# Fitting a minibinder to an arginine-rich site on a LuxR family regulator

Arginine is a demanding partner: its tip is charged and well hydrated, while its stem can pack like a hydrocarbon. The site on this target, a LuxR family transcriptional regulator, mixes several arginines with an exposed phenylalanine, and an 83-residue minibinder must meet them all with a β-sheet. Every structure and effect described here is computed, and none comes from a binding measurement.

Target sequence: MSPRQAECLFWVQQGKSSRDIGTILGVSHRIIERHVFRACAKLGVRTRLQAVLRARSLGLIADPPGRNGTGRVS

Starting binder and first lead: GIEIEEYENFTAYTQYLFVEGRLYRVYLFGEVENGVPEYDAFVVLPEGDVEEIFPVDVDESKFEEAIKNPREFVEKFLKELSQ

## Variant 1: p.Asp40Trp

The edit p.Asp40Trp is predicted to destabilize the complex strongly. Binder Asp40, on strand 4, forms salt bridges with target Arg34 and Arg38. Tryptophan rests against target Arg38 and Lys42 but cannot offset their charge, which probably explains the loss.

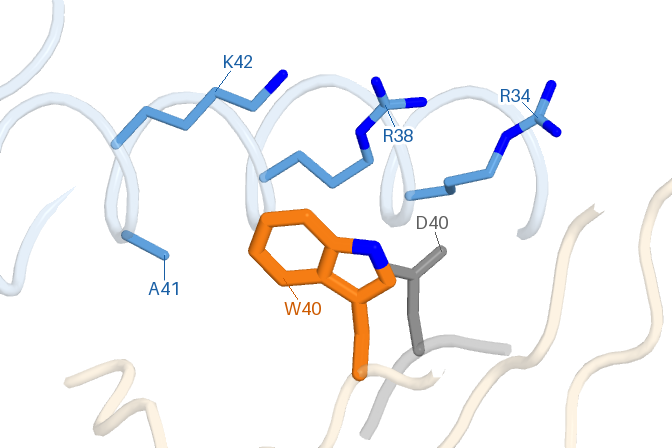
The edit p.Asp40Trp, with the old side chain gray, the new one orange, and target Arg34, Arg38, Ala41 and Lys42 blue. Only one of the repeated predictions is pictured each time, with dashes for its possible hydrogen bonds; only those that persist from model to model count as bonds in the text.

## Variant 2: p.Glu52Val, p.Ile53Pro, p.Glu64Lys

Together, p.Glu52Val, p.Ile53Pro and p.Glu64Lys are predicted to destabilize the complex greatly. On strand 5, binder Ile53 touches target Phe37 and Arg48 and shares a backbone hydrogen bond with target Arg46. Proline, which lacks an amide hydrogen, keeps only the Phe37 contact, and binder Glu51 loses its salt bridge to Arg48. Binder Val52 meets Arg46, while position 64 stays off the interface. Proline is the likeliest cause, though it is not tested alone.

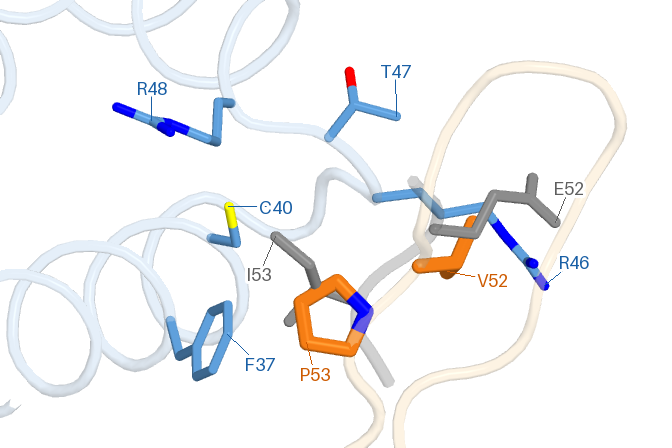
The edits p.Ile53Pro and p.Glu52Val near target Phe37, Arg46 and Arg48.

## Variant 3: p.Phe42Asp

A large destabilization is predicted for p.Phe42Asp. Binder Phe42, on strand 4, lies against target Phe37 and Arg38, whereas the variant cannot be placed reliably. An acid may be too costly to bury beside the target's ring.

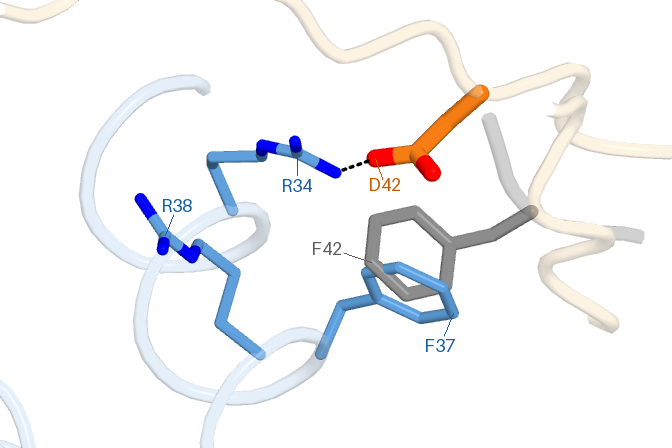
The edit p.Phe42Asp near target Arg34, Phe37 and Arg38.

## Variant 4: p.Arg25Lys, p.Phe42Tyr, p.Phe54Tyr

The combination of p.Arg25Lys, p.Phe42Tyr and p.Phe54Tyr is predicted to stabilize the complex and becomes the current lead. Binder Tyr42 keeps a ring on target Phe37 but leaves Arg38, and binder Tyr54 lies against target Arg46 as phenylalanine does. Position 25 makes no lasting contact either way. Elsewhere, binder Glu5 and Glu38 lose salt bridges, so the contacts do not explain the gain, and no single edit can take the credit.

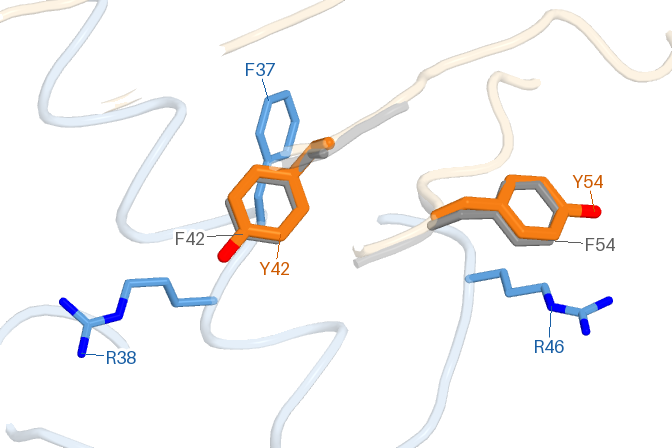
The edits p.Phe42Tyr and p.Phe54Tyr with target Phe37, Arg38 and Arg46.

## Variant 5: p.Tyr27Ser, p.Val36Ile, p.Tyr54Trp

With p.Tyr27Ser, p.Val36Ile and p.Tyr54Trp, predicted stability is about the same, and the current lead stays. Binder positions 27 and 54 still reach target Phe37 and Arg46 respectively, and position 36 remains out of contact. These positions seem tolerant of size changes, although opposing effects could cancel.

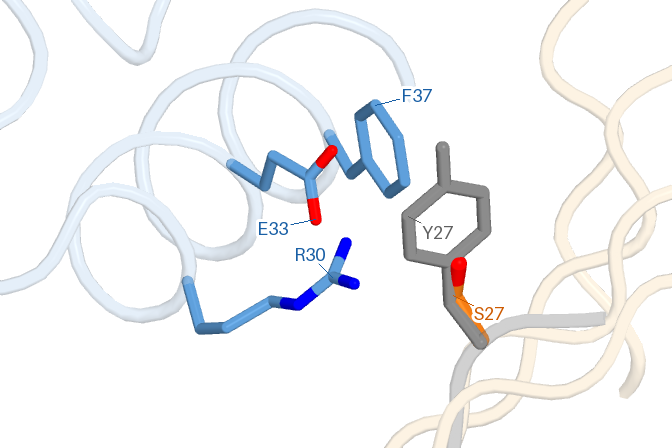
The edit p.Tyr27Ser beside target Arg30, Glu33 and Phe37.

## Variant 6: p.Glu3Trp, p.Glu38Asp, p.Asp40Arg

Combining p.Glu3Trp, p.Glu38Asp and p.Asp40Arg is predicted to destabilize the complex severely, leaving no dependable pose. In the current lead, binder Glu3 pairs with target Arg30 and binder Asp40 with target Arg34, which binder Glu38 only grazes. Arginine at position 40 plausibly turns attraction into repulsion.

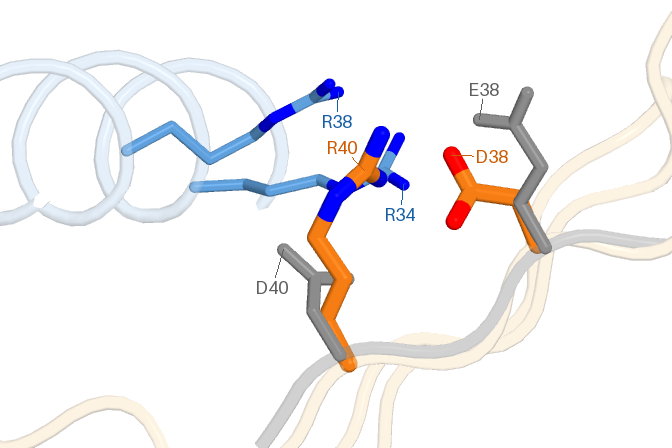
The edits p.Asp40Arg and p.Glu38Asp, laid onto the earlier pose, with target Arg34 and Arg38.

## Variant 7: p.Ala12Pro, p.Glu52Asp, p.Ile53Met

The edits p.Ala12Pro, p.Glu52Asp and p.Ile53Met are predicted to be strongly destabilizing, and the binder's placement becomes uncertain. In the current lead, Ala12 on strand 2 touches target Arg30, Glu52 skims target Arg46 and Thr47, and Ile53 lies against target Phe37 and Arg48. Proline may distort the sheet, or flexible methionine may fit less well than isoleucine.

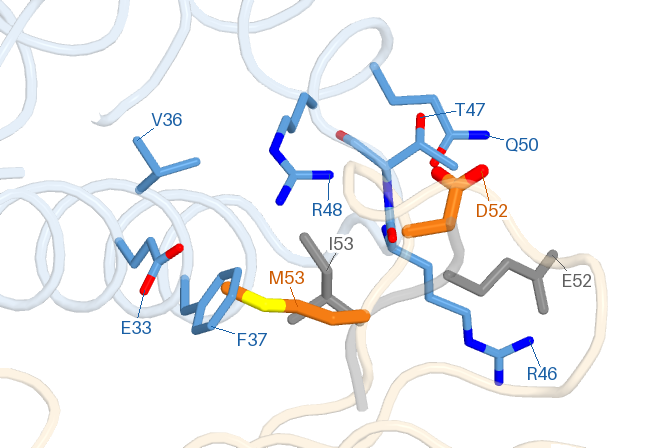
The edits p.Ile53Met and p.Glu52Asp, laid onto the earlier pose, with target Phe37, Arg46, Thr47 and Arg48.

## Variant 8: p.Glu51Gln

On its own, p.Glu51Gln is predicted to destabilize the complex. Binder Glu51, on strand 5, forms a salt bridge with target Arg48. Glutamine merely brushes target Arg46 and Thr47, and binder Ile53 also loses touch with Arg48. Since glutamine is nearly the same shape as glutamate, the charge is probably what matters.

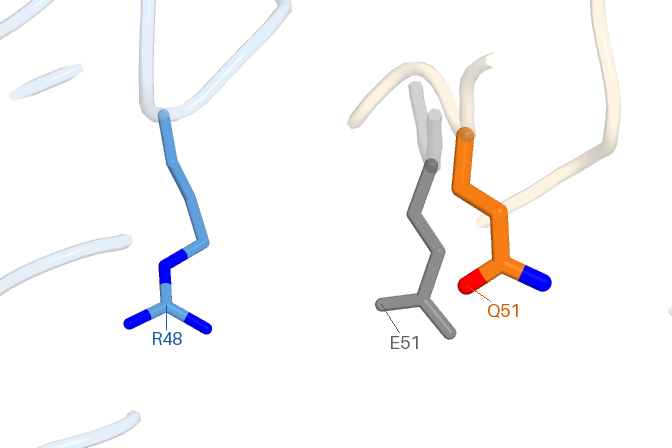
The edit p.Glu51Gln beside target Arg48.

## Variant 9: p.Phe29Asp

The edit p.Phe29Asp is predicted to destabilize the complex sharply. Binder Phe29, on strand 3, spans target Arg34 and Phe37. Aspartate gains a salt bridge to Arg34 but gives up Phe37, while binder Asp40 loses its own bridge to Arg34. The new ion pair apparently just replaces an old one, at the cost of aromatic packing.

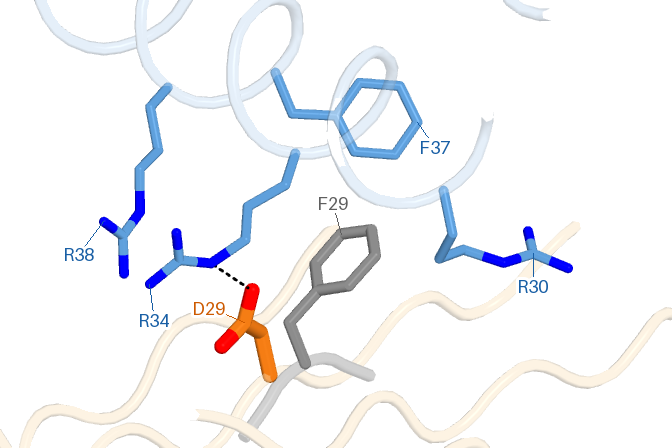
The edit p.Phe29Asp among target Arg30, Arg34, Phe37 and Arg38.

## Variant 10: p.Tyr27Leu, p.Phe29Trp, p.Pro37Ala

Jointly, p.Tyr27Leu, p.Phe29Trp and p.Pro37Ala are predicted to destabilize the complex greatly. Binder Leu27 still meets target Phe37. Binder Trp29 retains target Arg34 and Phe37, adding contact with Glu33 and a hydrogen bond to the Arg30 backbone. Binder position 37 has no steady partner before or after. These contacts leave the loss unexplained.

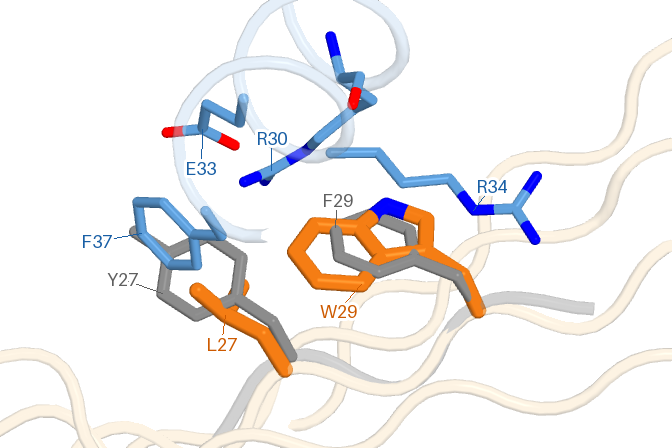
The edits p.Phe29Trp and p.Tyr27Leu with target Arg30, Glu33, Arg34 and Phe37.

## Variant 11: p.Glu3Trp

Taken alone, p.Glu3Trp is predicted to be roughly neutral and is not kept. Tryptophan on strand 1 hardly reaches target Arg30, but binder Glu5 takes over the salt bridge from Glu3, which may compensate. This suggests that the loss in variant 6 comes from its other edits.

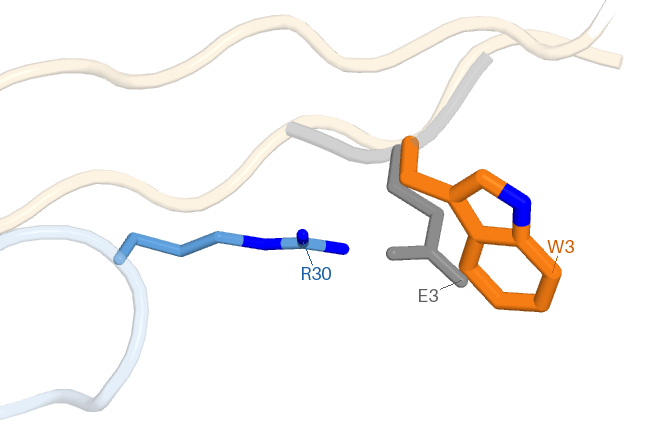
The edit p.Glu3Trp beside target Arg30.

## Variant 12: p.Phe10Val

The edit p.Phe10Val is predicted to stabilize the complex and joins the current lead. On strand 2, binder Phe10 touches target Arg30, Ile31 and Arg34, while valine touches only Ile31. Binder Tyr7, however, now packs against target Val27 and Ile31 and moves its hydrogen bond from target Ser28 to the Gly26 backbone. The smaller residue, well suited to a β-strand, may give its neighbour room to settle.

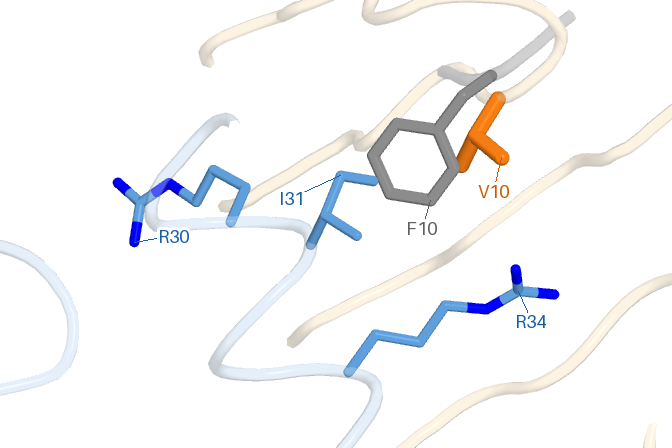
The edit p.Phe10Val near target Arg30, Ile31 and Arg34.

## Variant 13: p.Phe29Arg

Destabilization is predicted for p.Phe29Arg. The binder trades packing against target Arg34 and Phe37 for a positive charge near Arg34, and its Tyr7 loses hold of target Gly26 and Val27. With both charges unfavorable, position 29 seems to need a nonpolar surface.

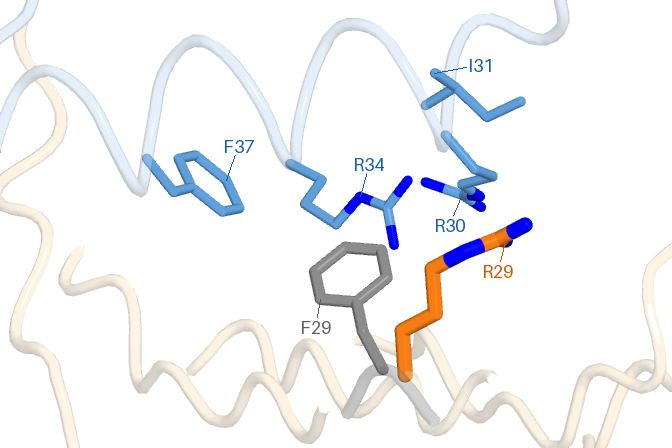
The edit p.Phe29Arg among target Arg30, Ile31, Arg34 and Phe37.

## Variant 14: p.Glu5Lys, p.Phe29Met, p.Ile53Met

The set p.Glu5Lys, p.Phe29Met and p.Ile53Met is predicted to destabilize the complex severely, and no trustworthy pose emerges. In the current lead, Glu5 hydrogen-bonds to target Ser28, while Phe29 and Ile53 both touch target Phe37. Looser packing and an added positive charge near a basic surface could each contribute.

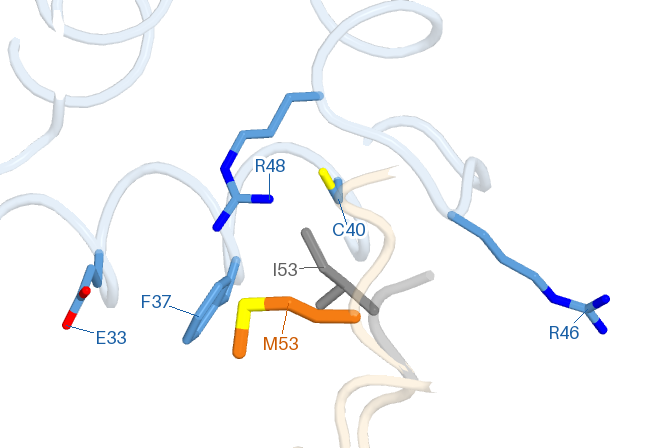
The edit p.Ile53Met, laid onto the earlier pose, with target Phe37, Arg46 and Arg48.

## Variant 15: p.Glu52Ile

Predicted stability hardly moves with p.Glu52Ile, so the current lead stands. Binder Glu52 only skims target Arg46 and Thr47, and isoleucine packs against Arg46 without evident benefit. This tolerance hints that position 52 is not the main problem in variants 2 and 7.

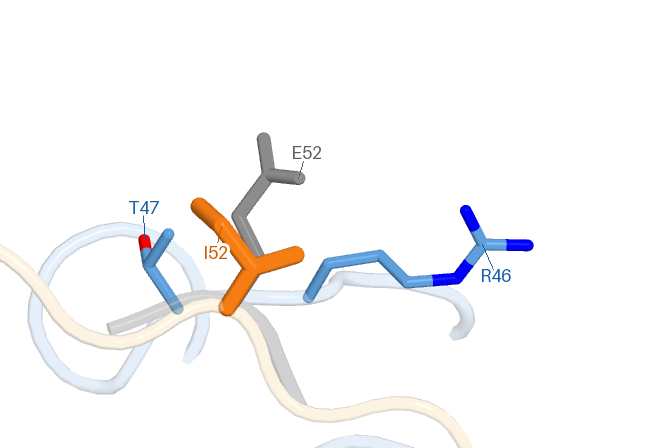
The edit p.Glu52Ile beside target Arg46 and Thr47.

## Variant 16: p.Glu31Arg, p.Ile53Val, p.Pro55Lys

Made together, p.Glu31Arg, p.Ile53Val and p.Pro55Lys are predicted to destabilize the complex strongly. In the current lead, Glu31 pairs with target Arg34, Ile53 bonds to the backbone of target Arg46, and Pro55 rests on target Ala41. The variant docks differently, with its Arg31 bridging to target Asp20, its Val53 on target Phe10 and Trp11, and its Lys55 scarcely engaged. Added positive charge may drive it from the original site.

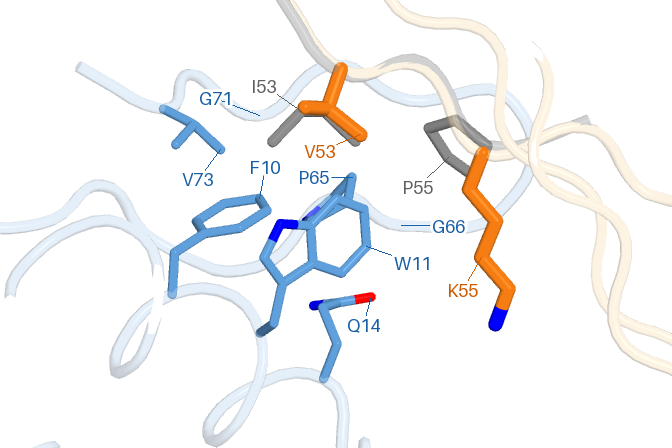
The edits p.Ile53Val and p.Pro55Lys, with the old binder laid onto the new pose, near target Phe10, Trp11, Pro65 and Gly71.

## Variant 17: p.Glu64Arg

The edit p.Glu64Arg leaves predicted stability essentially unchanged and is not adopted. Position 64 sits on the binder's helix, where neither side chain holds a target contact, so the charge reversal presumably matters little.

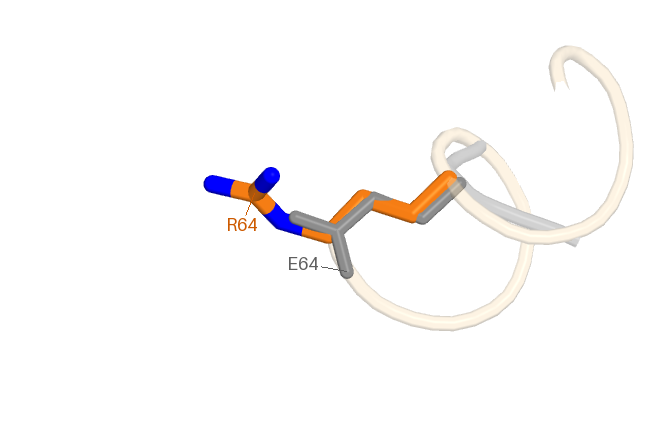
The edit p.Glu64Arg, with no target residue close enough to draw.

## Variant 18: p.Asp40Leu

A large destabilization is predicted with p.Asp40Leu. Leucine lies against target Arg38 but forfeits the salt bridge to target Arg34. Binder Phe29 also slips off target Phe37, and binder Tyr7 off target Gly26 and Val27. As with tryptophan, packing seems a poor substitute for the acid.

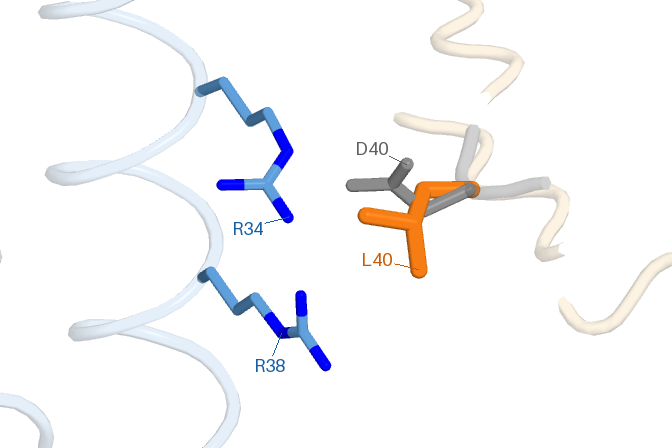
The edit p.Asp40Leu beside target Arg34 and Arg38.

## The resulting design

The best design is variant 12, which carries p.Phe10Val, p.Arg25Lys, p.Phe42Tyr and p.Phe54Tyr. It is predicted to form a more stable complex than the starting binder, with a confidently modelled interface.

Final sequence: GIEIEEYENVTAYTQYLFVEGRLYKVYLFGEVENGVPEYDAYVVLPEGDVEEIYPVDVDESKFEEAIKNPREFVEKFLKELSQ

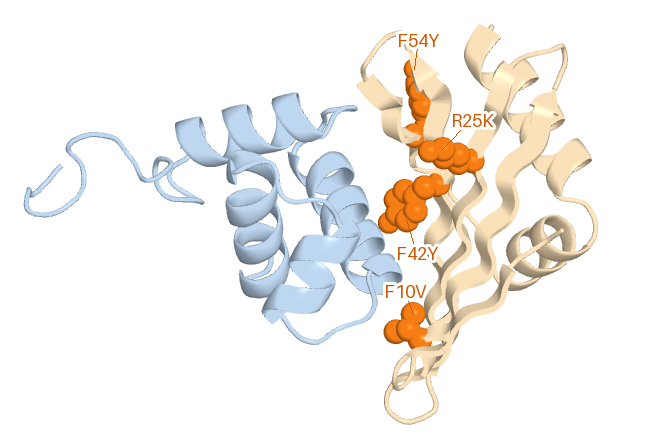
The final complex, with the target pale blue, the binder pale orange and side chains that differ from the start as orange spheres.

## What this target wants from a binder

The predictions favor nonpolar packing around target Phe37, bordered by acids facing the arginines. On the binder, that means phenylalanine at position 29, an aromatic ring at 42, Asp40 against target Arg34, and Glu51 against target Arg48. Binder Glu31 and Ile53, the latter with its backbone bond to target Arg46, also look worth keeping, though they change only alongside other edits. At binder position 10, valine is favored over phenylalanine, apparently letting Tyr7 engage more of the target.

The predictions argue against putting charge in place of the rings at binder positions 29 and 42, removing the acids at 40 and 51, and, less certainly, introducing proline into the contacting strands. Binder positions 3, 52 and 64 appear to leave room for variation.